# Tuning a nanobody against a YdhG-like protein, swap by swap

The target was a YdhG-like domain-containing protein from Pseudomonadota, possibly a single domain of the full protein. The binding site lay mainly on two helical stretches, where small alanines sit among charged side chains.

Target sequence: MAEPKTKPTSQSLADFLAGQPDARRRDCEAIDAMMREASGEPAVMWGAIVGYGRYLAPRADGSAYEWPMIGFSPRKQALVLYLMADFEQQAALLSKVGKHTTSKACLYIKRLSDVDAGVLRQMIERSVAAMEPRRIR

The starting binder was a nanobody (VHH) of 119 residues: QVQLQESGGGLVQAGGSLRLSCAASGILLSEASVAWYRQTPGKQRERIAIIFESGLIAYVDSVKGRFTISRDDAKNTMYLQMNSLIPEDTAVYYCNLATTDRGIPSSFWGRGTQVTVSS

This is the structural model for those sequences.
Amino acid sequence: MAEPKTKPTSQSLADFLAGQPDARRRDCEAIDAMMREASGEPAVMWGAIVGYGRYLAPRADGSAYEWPMIGFSPRKQALVLYLMADFEQQAALLSKVGKHTTSKACLYIKRLSDVDAGVLRQMIERSVAAMEPRRIR
Amino acid sequence: QVQLQESGGGLVQAGGSLRLSCAASGILLSEASVAWYRQTPGKQRERIAIIFESGLIAYVDSVKGRFTISRDDAKNTMYLQMNSLIPEDTAVYYCNLATTDRGIPSSFWGRGTQVTVSS
Repeated sequence: MAEPKTKPTSQSLADFLAGQPDARRRDCEAIDAMMREASGEPAVMWGAIVGYGRYLAPRADGSAYEWPMIGFSPRKQALVLYLMADFEQQAALLSKVGKHTTSKACLYIKRLSDVDAGVLRQMIERSVAAMEPRRIR
Repeated sequence: QVQLQESGGGLVQAGGSLRLSCAASGILLSEASVAWYRQTPGKQRERIAIIFESGLIAYVDSVKGRFTISRDDAKNTMYLQMNSLIPEDTAVYYCNLATTDRGIPSSFWGRGTQVTVSS
């Protein structure tokens, strides 16, 4: 049975963010606070993804692997938010959130200041709520 | 100073009901995410129900349909109505408030109230 491609590591969020420019680091810290509050989970590094909580994700062959319920990753061109569930059902919030693009379960923003923080918090909260039944403890 | 006080725990037979209360002072529940956690000996605390700041409500699968979280903003009190109780619901139940003010998260806990469900 194949192992998951990405697994949690022991790297701290603070160490991971140490290399970010100050403005990007502050944005990441604000997103971390929202995701910790919504998930009730600490940040755990999964490679370059900051993840919160865990669920069993299915593979096509019927096996499963552990994956973070929600997360984010600072990339060169964008902050990527991994909002794994209900993107289709979040269309109204997407229309109100501000400057963004999307791909499957990912929301891409340049800066936190480009978006409405309250709308973003609601999107994070809805993603956690949708994943709650599948959360691994 | 923030204080949370749970009440309403006790002994109940399987199939029965209990209503837990959590009275808050020093913080408005309407300005926070409010949640119920439970803990059995030797295990980590588990969040079982939450009202997010947005008002959205979520439950873990093991209590969905049986438990109802609610909030009375006028009394600054939240509740957990627990119906169709089973022995596996035996735990210490804690209320929790969480808020993020200016990017600084804060979390507050009550002392806990014991719920024991006999078969």

Residues are numbered sequentially along each chain, not by an antibody scheme. All structures and outcomes here were computed, and none was measured in the laboratory. In each round, swaps were made in the incumbent, the best binder so far, and the variant was compared with it.

## Round 1

The first swap was E53→Q in CDR2, where the glutamate lay close to the like-charged target E37. The binder bearing it was predicted to engage the target more tightly than the starting design, and became the incumbent.

Q53 only grazed target E37, R121 and E125. Glutamine keeps roughly the shape of glutamate without its charge, so the gain probably came from relieving repulsion.

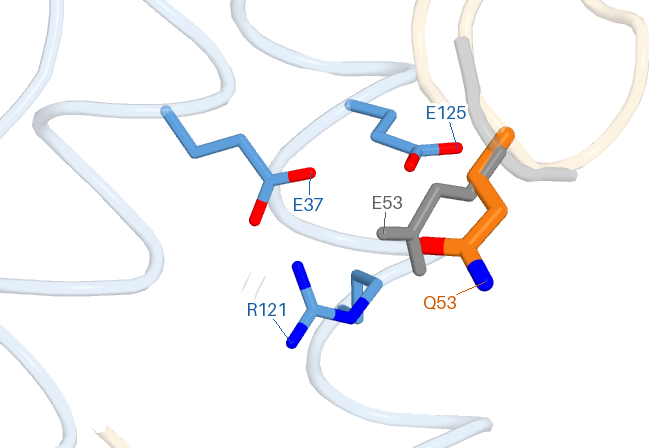
E53→Q beside target E37, R121 and E125, with the old side chain gray, the new one orange and target residues blue. Here and below, any dashes link polar atoms that lie close in one sampled model; the text follows the consensus of the predictions, so the two can differ.

## Round 2

In S54→L + A98→I, the CDR2 serine had hydrogen-bonded to target E125, while the CDR3 alanine had brushed target E37. The variant was predicted to underperform the incumbent.

L54 rested against target Q122 and I98 against target E37. Leucine cannot replace the serine's hydrogen bond, which may explain the loss, though either swap could have contributed.

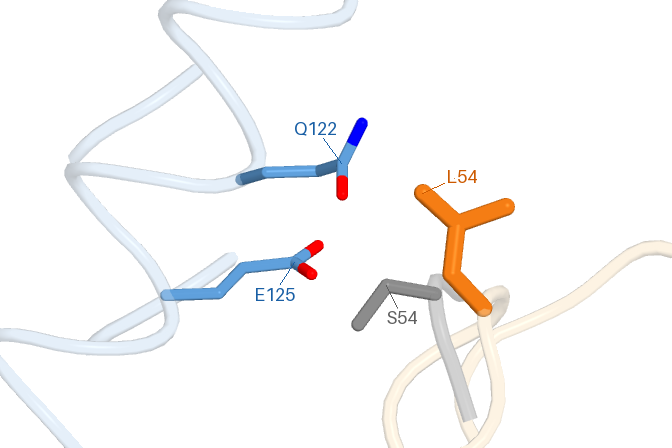
S54→L with target Q122 and E125.

## Round 3

Next came F52→I + T99→V + T100→V. F52 in CDR2 had lain against target A38, E125 and V128. In CDR3, T99 had grazed target E37 and T100 had hydrogen-bonded to it. With these swaps, the modelled grip was far worse.

No reliable binding pose emerged. Losing the aromatic ring and losing the hydroxyl that bonded to target E37 were both plausible causes.

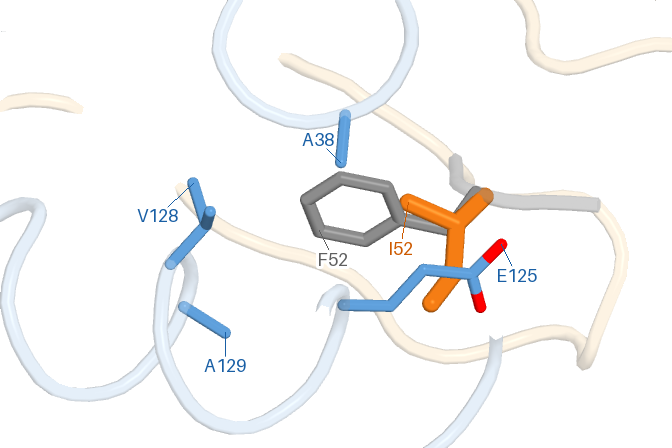
F52→I, overlaid on the earlier design's pose, with target A38, E125, V128 and A129.

## Round 4

T99→S was tested alone, at a position that only skimmed target E37. The computed verdict was neutral, and the incumbent stayed.

S99 made the same faint contact, suggesting that the threonine's methyl group contributed little.

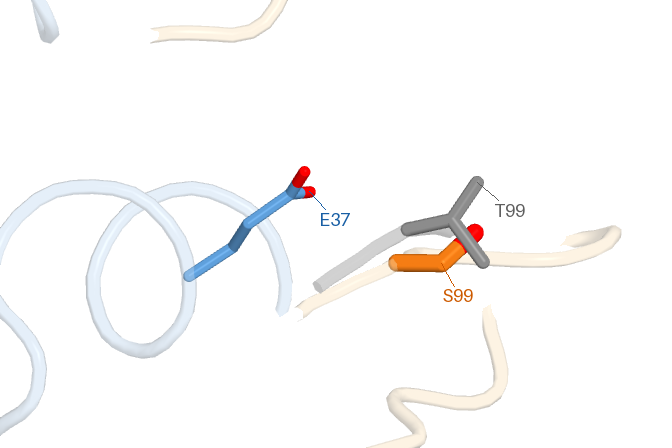
T99→S near target E37.

## Round 5

L56→S replaced a CDR2 leucine that had nestled against target R126 and A129. This binder was predicted to engage the target far less tightly than the incumbent.

It had no convincing pose, and here a single swap was responsible. A leucine can cover an alanine and the hydrocarbon stem of an arginine, whereas serine was probably too short and polar to do so.

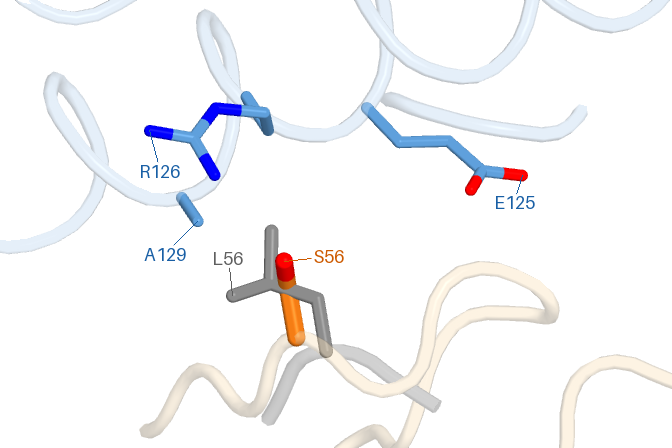
L56→S with target E125, R126 and A129.

## Round 6

F52→W + Q53→M + A58→N changed three CDR2 residues. F52 had contacted target A38, E125 and V128, Q53 had made only glancing contacts, and A58 had sat against target A129 and E132. The variant was expected to fall far short of the incumbent.

Its placement on the target was uncertain. Tryptophan and asparagine are both larger than the residues they replaced, so crowding was one possible reason.

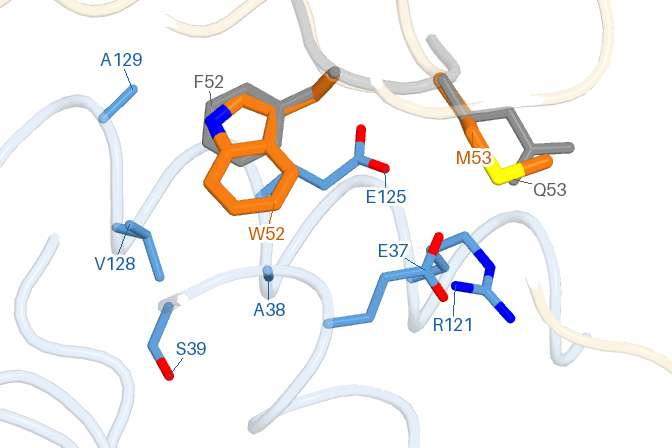
F52→W + Q53→M, overlaid on the earlier pose, with target residues including A38, E125 and V128.

## Round 7

In S33→D + S54→K + P105→V, S33 in CDR1 had brushed target E37, S54 had bonded to target E125, and P105 in CDR3 had rested on target A33. The predicted grip was far worse.

No dependable pose was found. An aspartate near target E37 might have brought back charge repulsion, but the three swaps could not be separated.

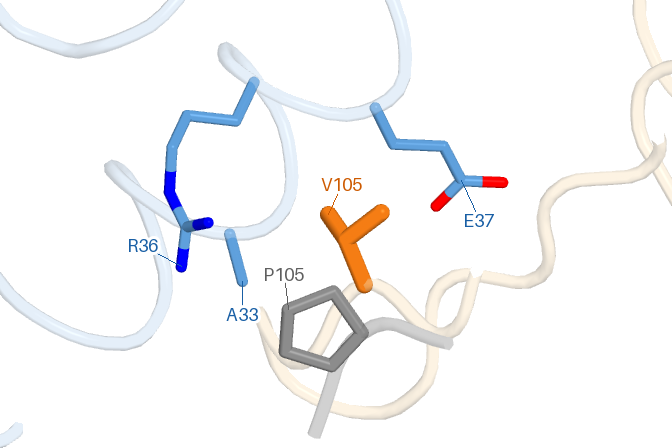
P105→V, overlaid on the earlier pose, with target A33, R36 and E37.

## Round 8

Q53→E + Y59→N + T100→D followed. Q53 had grazed target E37, R121 and E125, Y59 in CDR2 had skimmed target E132, and T100 had bonded to target E37. The computed verdict was a large loss.

The complex could not be modelled with confidence. The variant undid the first round's swap and put another acid beside target E37, so repulsion was a likely contributor.

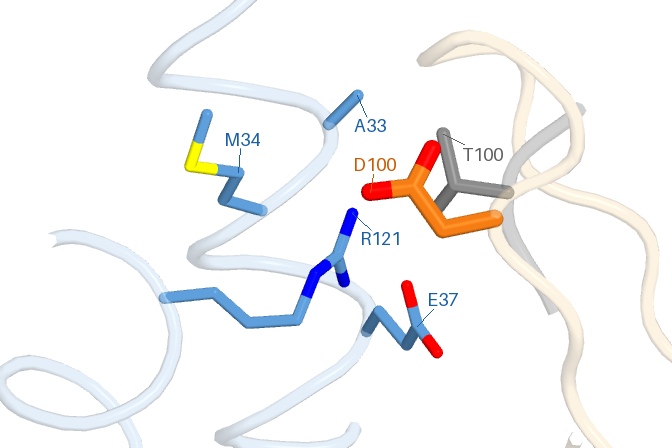
T100→D, overlaid on the earlier pose, with target A33, M34, E37 and R121.

## Round 9

Y59→S removed a large ring that had made only marginal contact with target E132. This binder was predicted to engage the target about as tightly as the incumbent, which was retained.

S59 kept that slight contact, although the neighbouring framework residue V60 no longer leaned on target E132. The ring appeared to be dispensable.

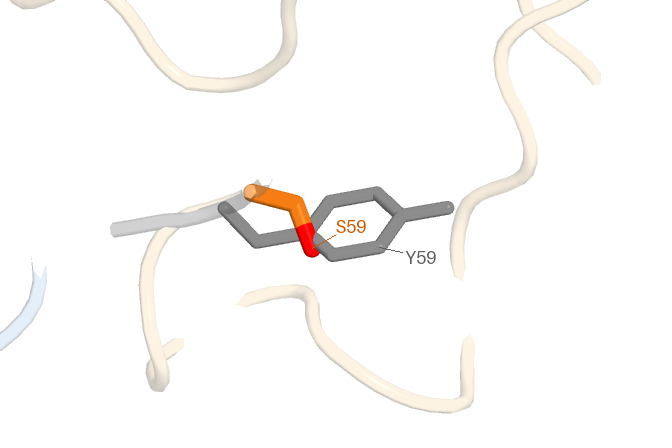
Y59→S, with no target residue close enough to be drawn.

## Round 10

F52→H + A98→K altered the ring lying on target A38, E125 and V128, and the alanine at the edge of target E37. The variant was predicted to underperform the incumbent by a wide margin.

It yielded no trustworthy pose. Histidine may have been too polar for the patch formed by target A38 and V128, or the long lysine may not have fitted.

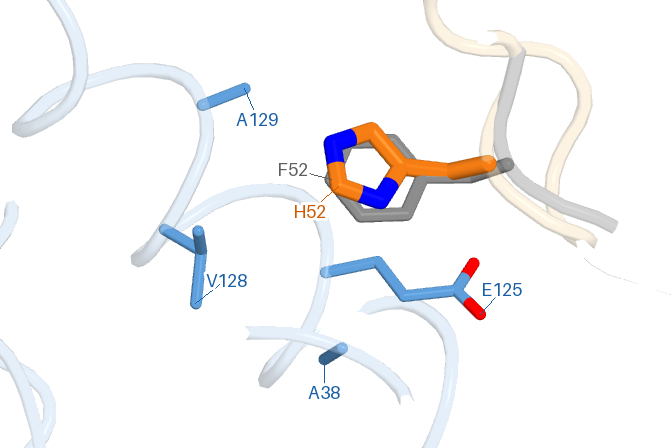
F52→H with target A38, E125, V128 and A129.

## Round 11

F52→Y + T99→A added a hydroxyl to the same ring and shortened the threonine that skirted target E37. The modelled grip was far worse.

Again, no pose was credible. Position 99 had tolerated serine, which cast suspicion on the tyrosine, since burying an unpaired hydroxyl is costly. Alanine at 99 was never tested alone, however.

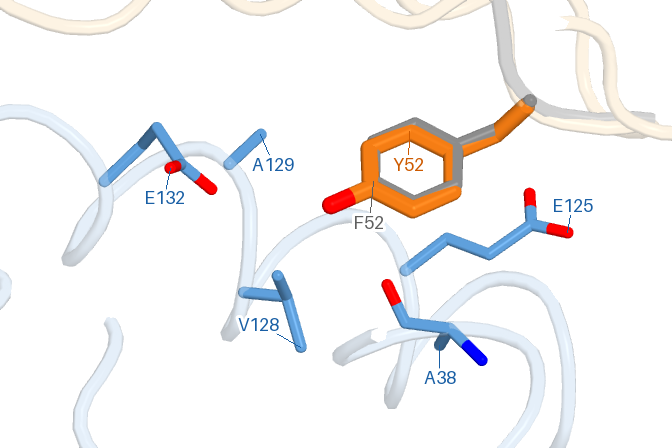
F52→Y, overlaid on the earlier pose, with target A38, E125, V128, A129 and E132.

## Round 12

In L56→I + A98→D, the leucine had covered target R126 and A129, and the alanine had brushed target E37. The computed verdict was a loss.

I56 lay against target E125 and R126, D98 found no lasting partner, and binder P105 lost contact with target A33. Unlike serine, isoleucine preserved a pose, consistent with a need for hydrophobic bulk at 56. The loss could have reflected its different branching or the new acid near target E37.

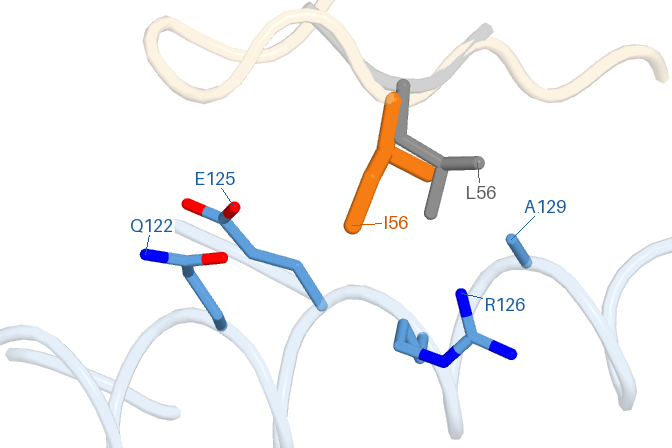
L56→I with target Q122, E125, R126 and A129.

## Round 13

R102→G + P105→Y changed two CDR3 residues. The arginine had no stable target contact, and the proline had rested on target A33. This binder was predicted to engage the target far more tightly than the incumbent, and replaced it.

Y105 spread across target A33, R36 and E37, while G102 stayed out of contact. Binder S33 now pressed on target E37, and T100 both leaned on target A33 and hydrogen-bonded to its backbone. The broad ring probably covered more of the helix, and the glycine may have let the loop settle, but neither swap was tested alone.

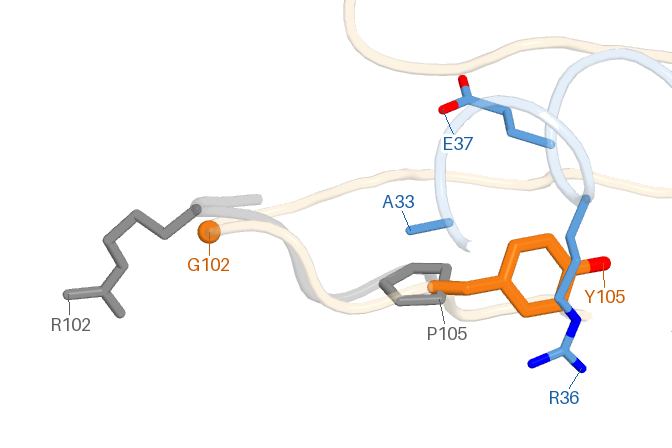
R102→G + P105→Y with target A33, R36 and E37.

## Round 14

A58→P + A98→V replaced two alanines, which now sat against target A129 and E37, respectively. The variant was expected to underperform the incumbent.

Both new residues kept those partners, but the surroundings shifted. Binder Q53 gained a hydrogen bond to target E37, and T100 traded its bond to the backbone of target A33 for one to target R121. Binder F52 lost contact with target A129, as did framework D61 with target P133. The extra bulk may have nudged the binder out of its fit.

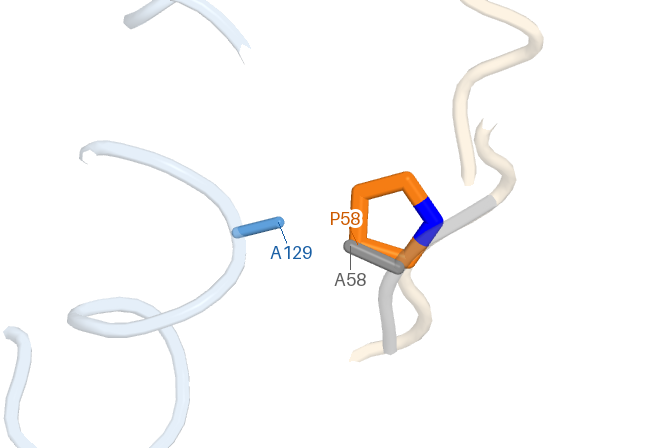
A58→P against target A129.

## Round 15

T99→S + D101→S + G103→R all lay in CDR3. T99 had grazed target E37, D101 had no persistent contact, and G103 had skimmed target E29 and A33. The predicted grip was better, and this variant became the incumbent.

R103 lay along target R26, E29 and A30 and formed a salt bridge with E29, despite the nearby positive charge of target R25. Binder S33 and Q53 gained backbone hydrogen bonds with target E37 and E125, respectively. S99 still only grazed the target and S101 made no lasting contact, so the arginine was the likeliest contributor, though it was not isolated.

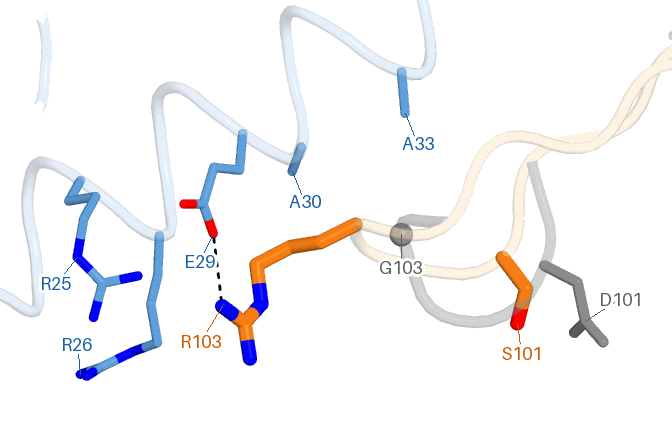
D101→S + G103→R with target R25, R26, E29, A30 and A33.

## Round 16

In S99→E + T100→W, the serine had brushed target E37, while the threonine had hydrogen-bonded to both that residue and the backbone of target A33. The computed verdict was a loss.

W100 touched target A33, M34, E37 and R121 but made none of those bonds, and the backbone bonds of binder S33 and Q53 vanished too. E99 placed an acid near target E37. Broader packing apparently could not offset the disrupted polar network.

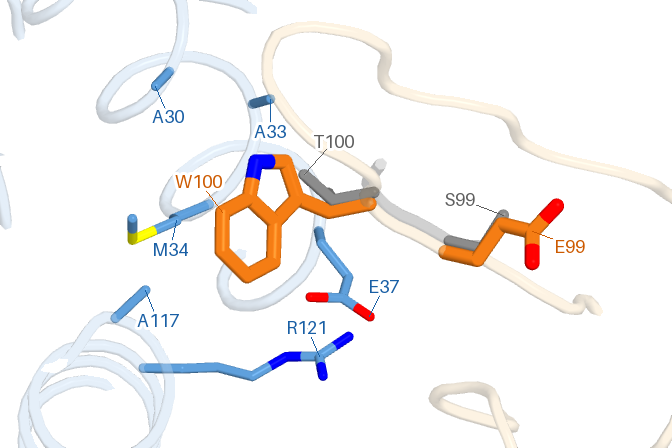
S99→E + T100→W with target residues including A33, M34, E37 and R121.

## Round 17

The swaps were S33→G + F52→W + A58→S. Binder S33 had hydrogen-bonded to target E37, F52 had covered target A38, E125, V128 and A129, and A58 had abutted target A129. This binder was predicted to engage the target far less tightly than the incumbent.

No reliable pose remained. That had happened with every replacement of F52, although here the loss of the hydroxyl at 33 or the added one at 58 could also have mattered.

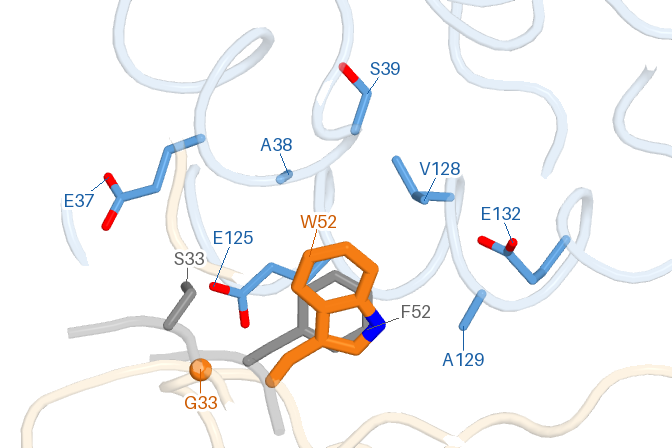
S33→G + F52→W with target residues including E37, A38, E125 and V128.

## Round 18

In S54→H + S99→H + R103→Y, S54 had touched target Q122 and bonded to E125, S99 had grazed target E37, and R103 had paired with target E29 while lying along R26 and A30. The variant was predicted to underperform the incumbent.

H54 kept the hydrogen bond and also reached target R121, while H99 remained peripheral. Y103 covered target E29 and A30 but lost R26 and the salt bridge. Binder Q53 lost its backbone bond, and L56 shifted from target E125 to A129. The missing salt bridge was a plausible cause, though not an isolated one.

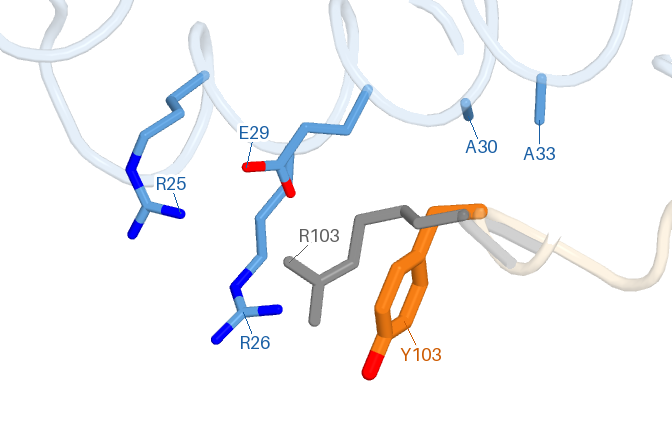
R103→Y with target R25, R26, E29, A30 and A33.

## The best design

The round 15 binder was the best overall, carrying E53→Q + T99→S + D101→S + R102→G + G103→R + P105→Y. It had a confidently modelled interface and was predicted to bind far better than the starting design.

Final sequence: QVQLQESGGGLVQAGGSLRLSCAASGILLSEASVAWYRQTPGKQRERIAIIFQSGLIAYVDSVKGRFTISRDDAKNTMYLQMNSLIPEDTAVYYCNLASTSGRIYSSFWGRGTQVTVSS

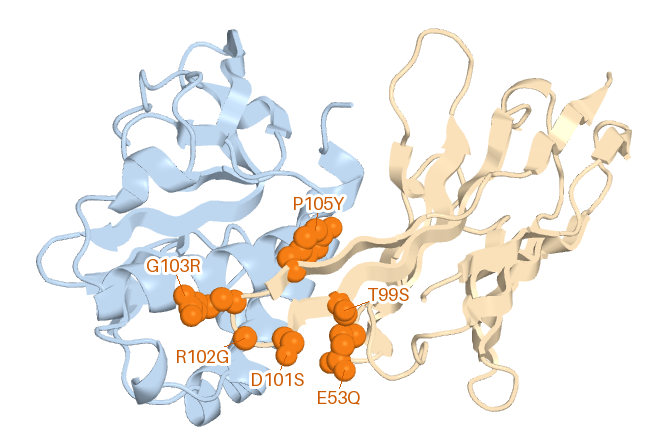
The whole final complex, with the target pale blue, the binder pale orange and side chains that differ from the start as orange spheres.

## What this target wants

In CDR2, the predictions favored phenylalanine at 52 over target A38, V128 and A129, leucine at 56 against target R126, a hydrogen-bond donor at 54 for target E125, and a small alanine at 58. Only the leucine's role was tested by a lone swap. Framework R47, V60 and D61, never varied, extended the interface around target E132 and P133.

On the other helix, the predictions favored small hydroxyl side chains at binder positions 33 and 100 to bond with target E37, with neutral glutamine nearby at 53. They also favored a broad tyrosine at 105 over target A33 and R36, and arginine at 103 to pair with target E29. Positions 59 and 99 accepted serine with little effect.

The predictions argued against acids near target E37, a small polar residue at 56, replacing F52, and trading hydrogen bonds for bulk.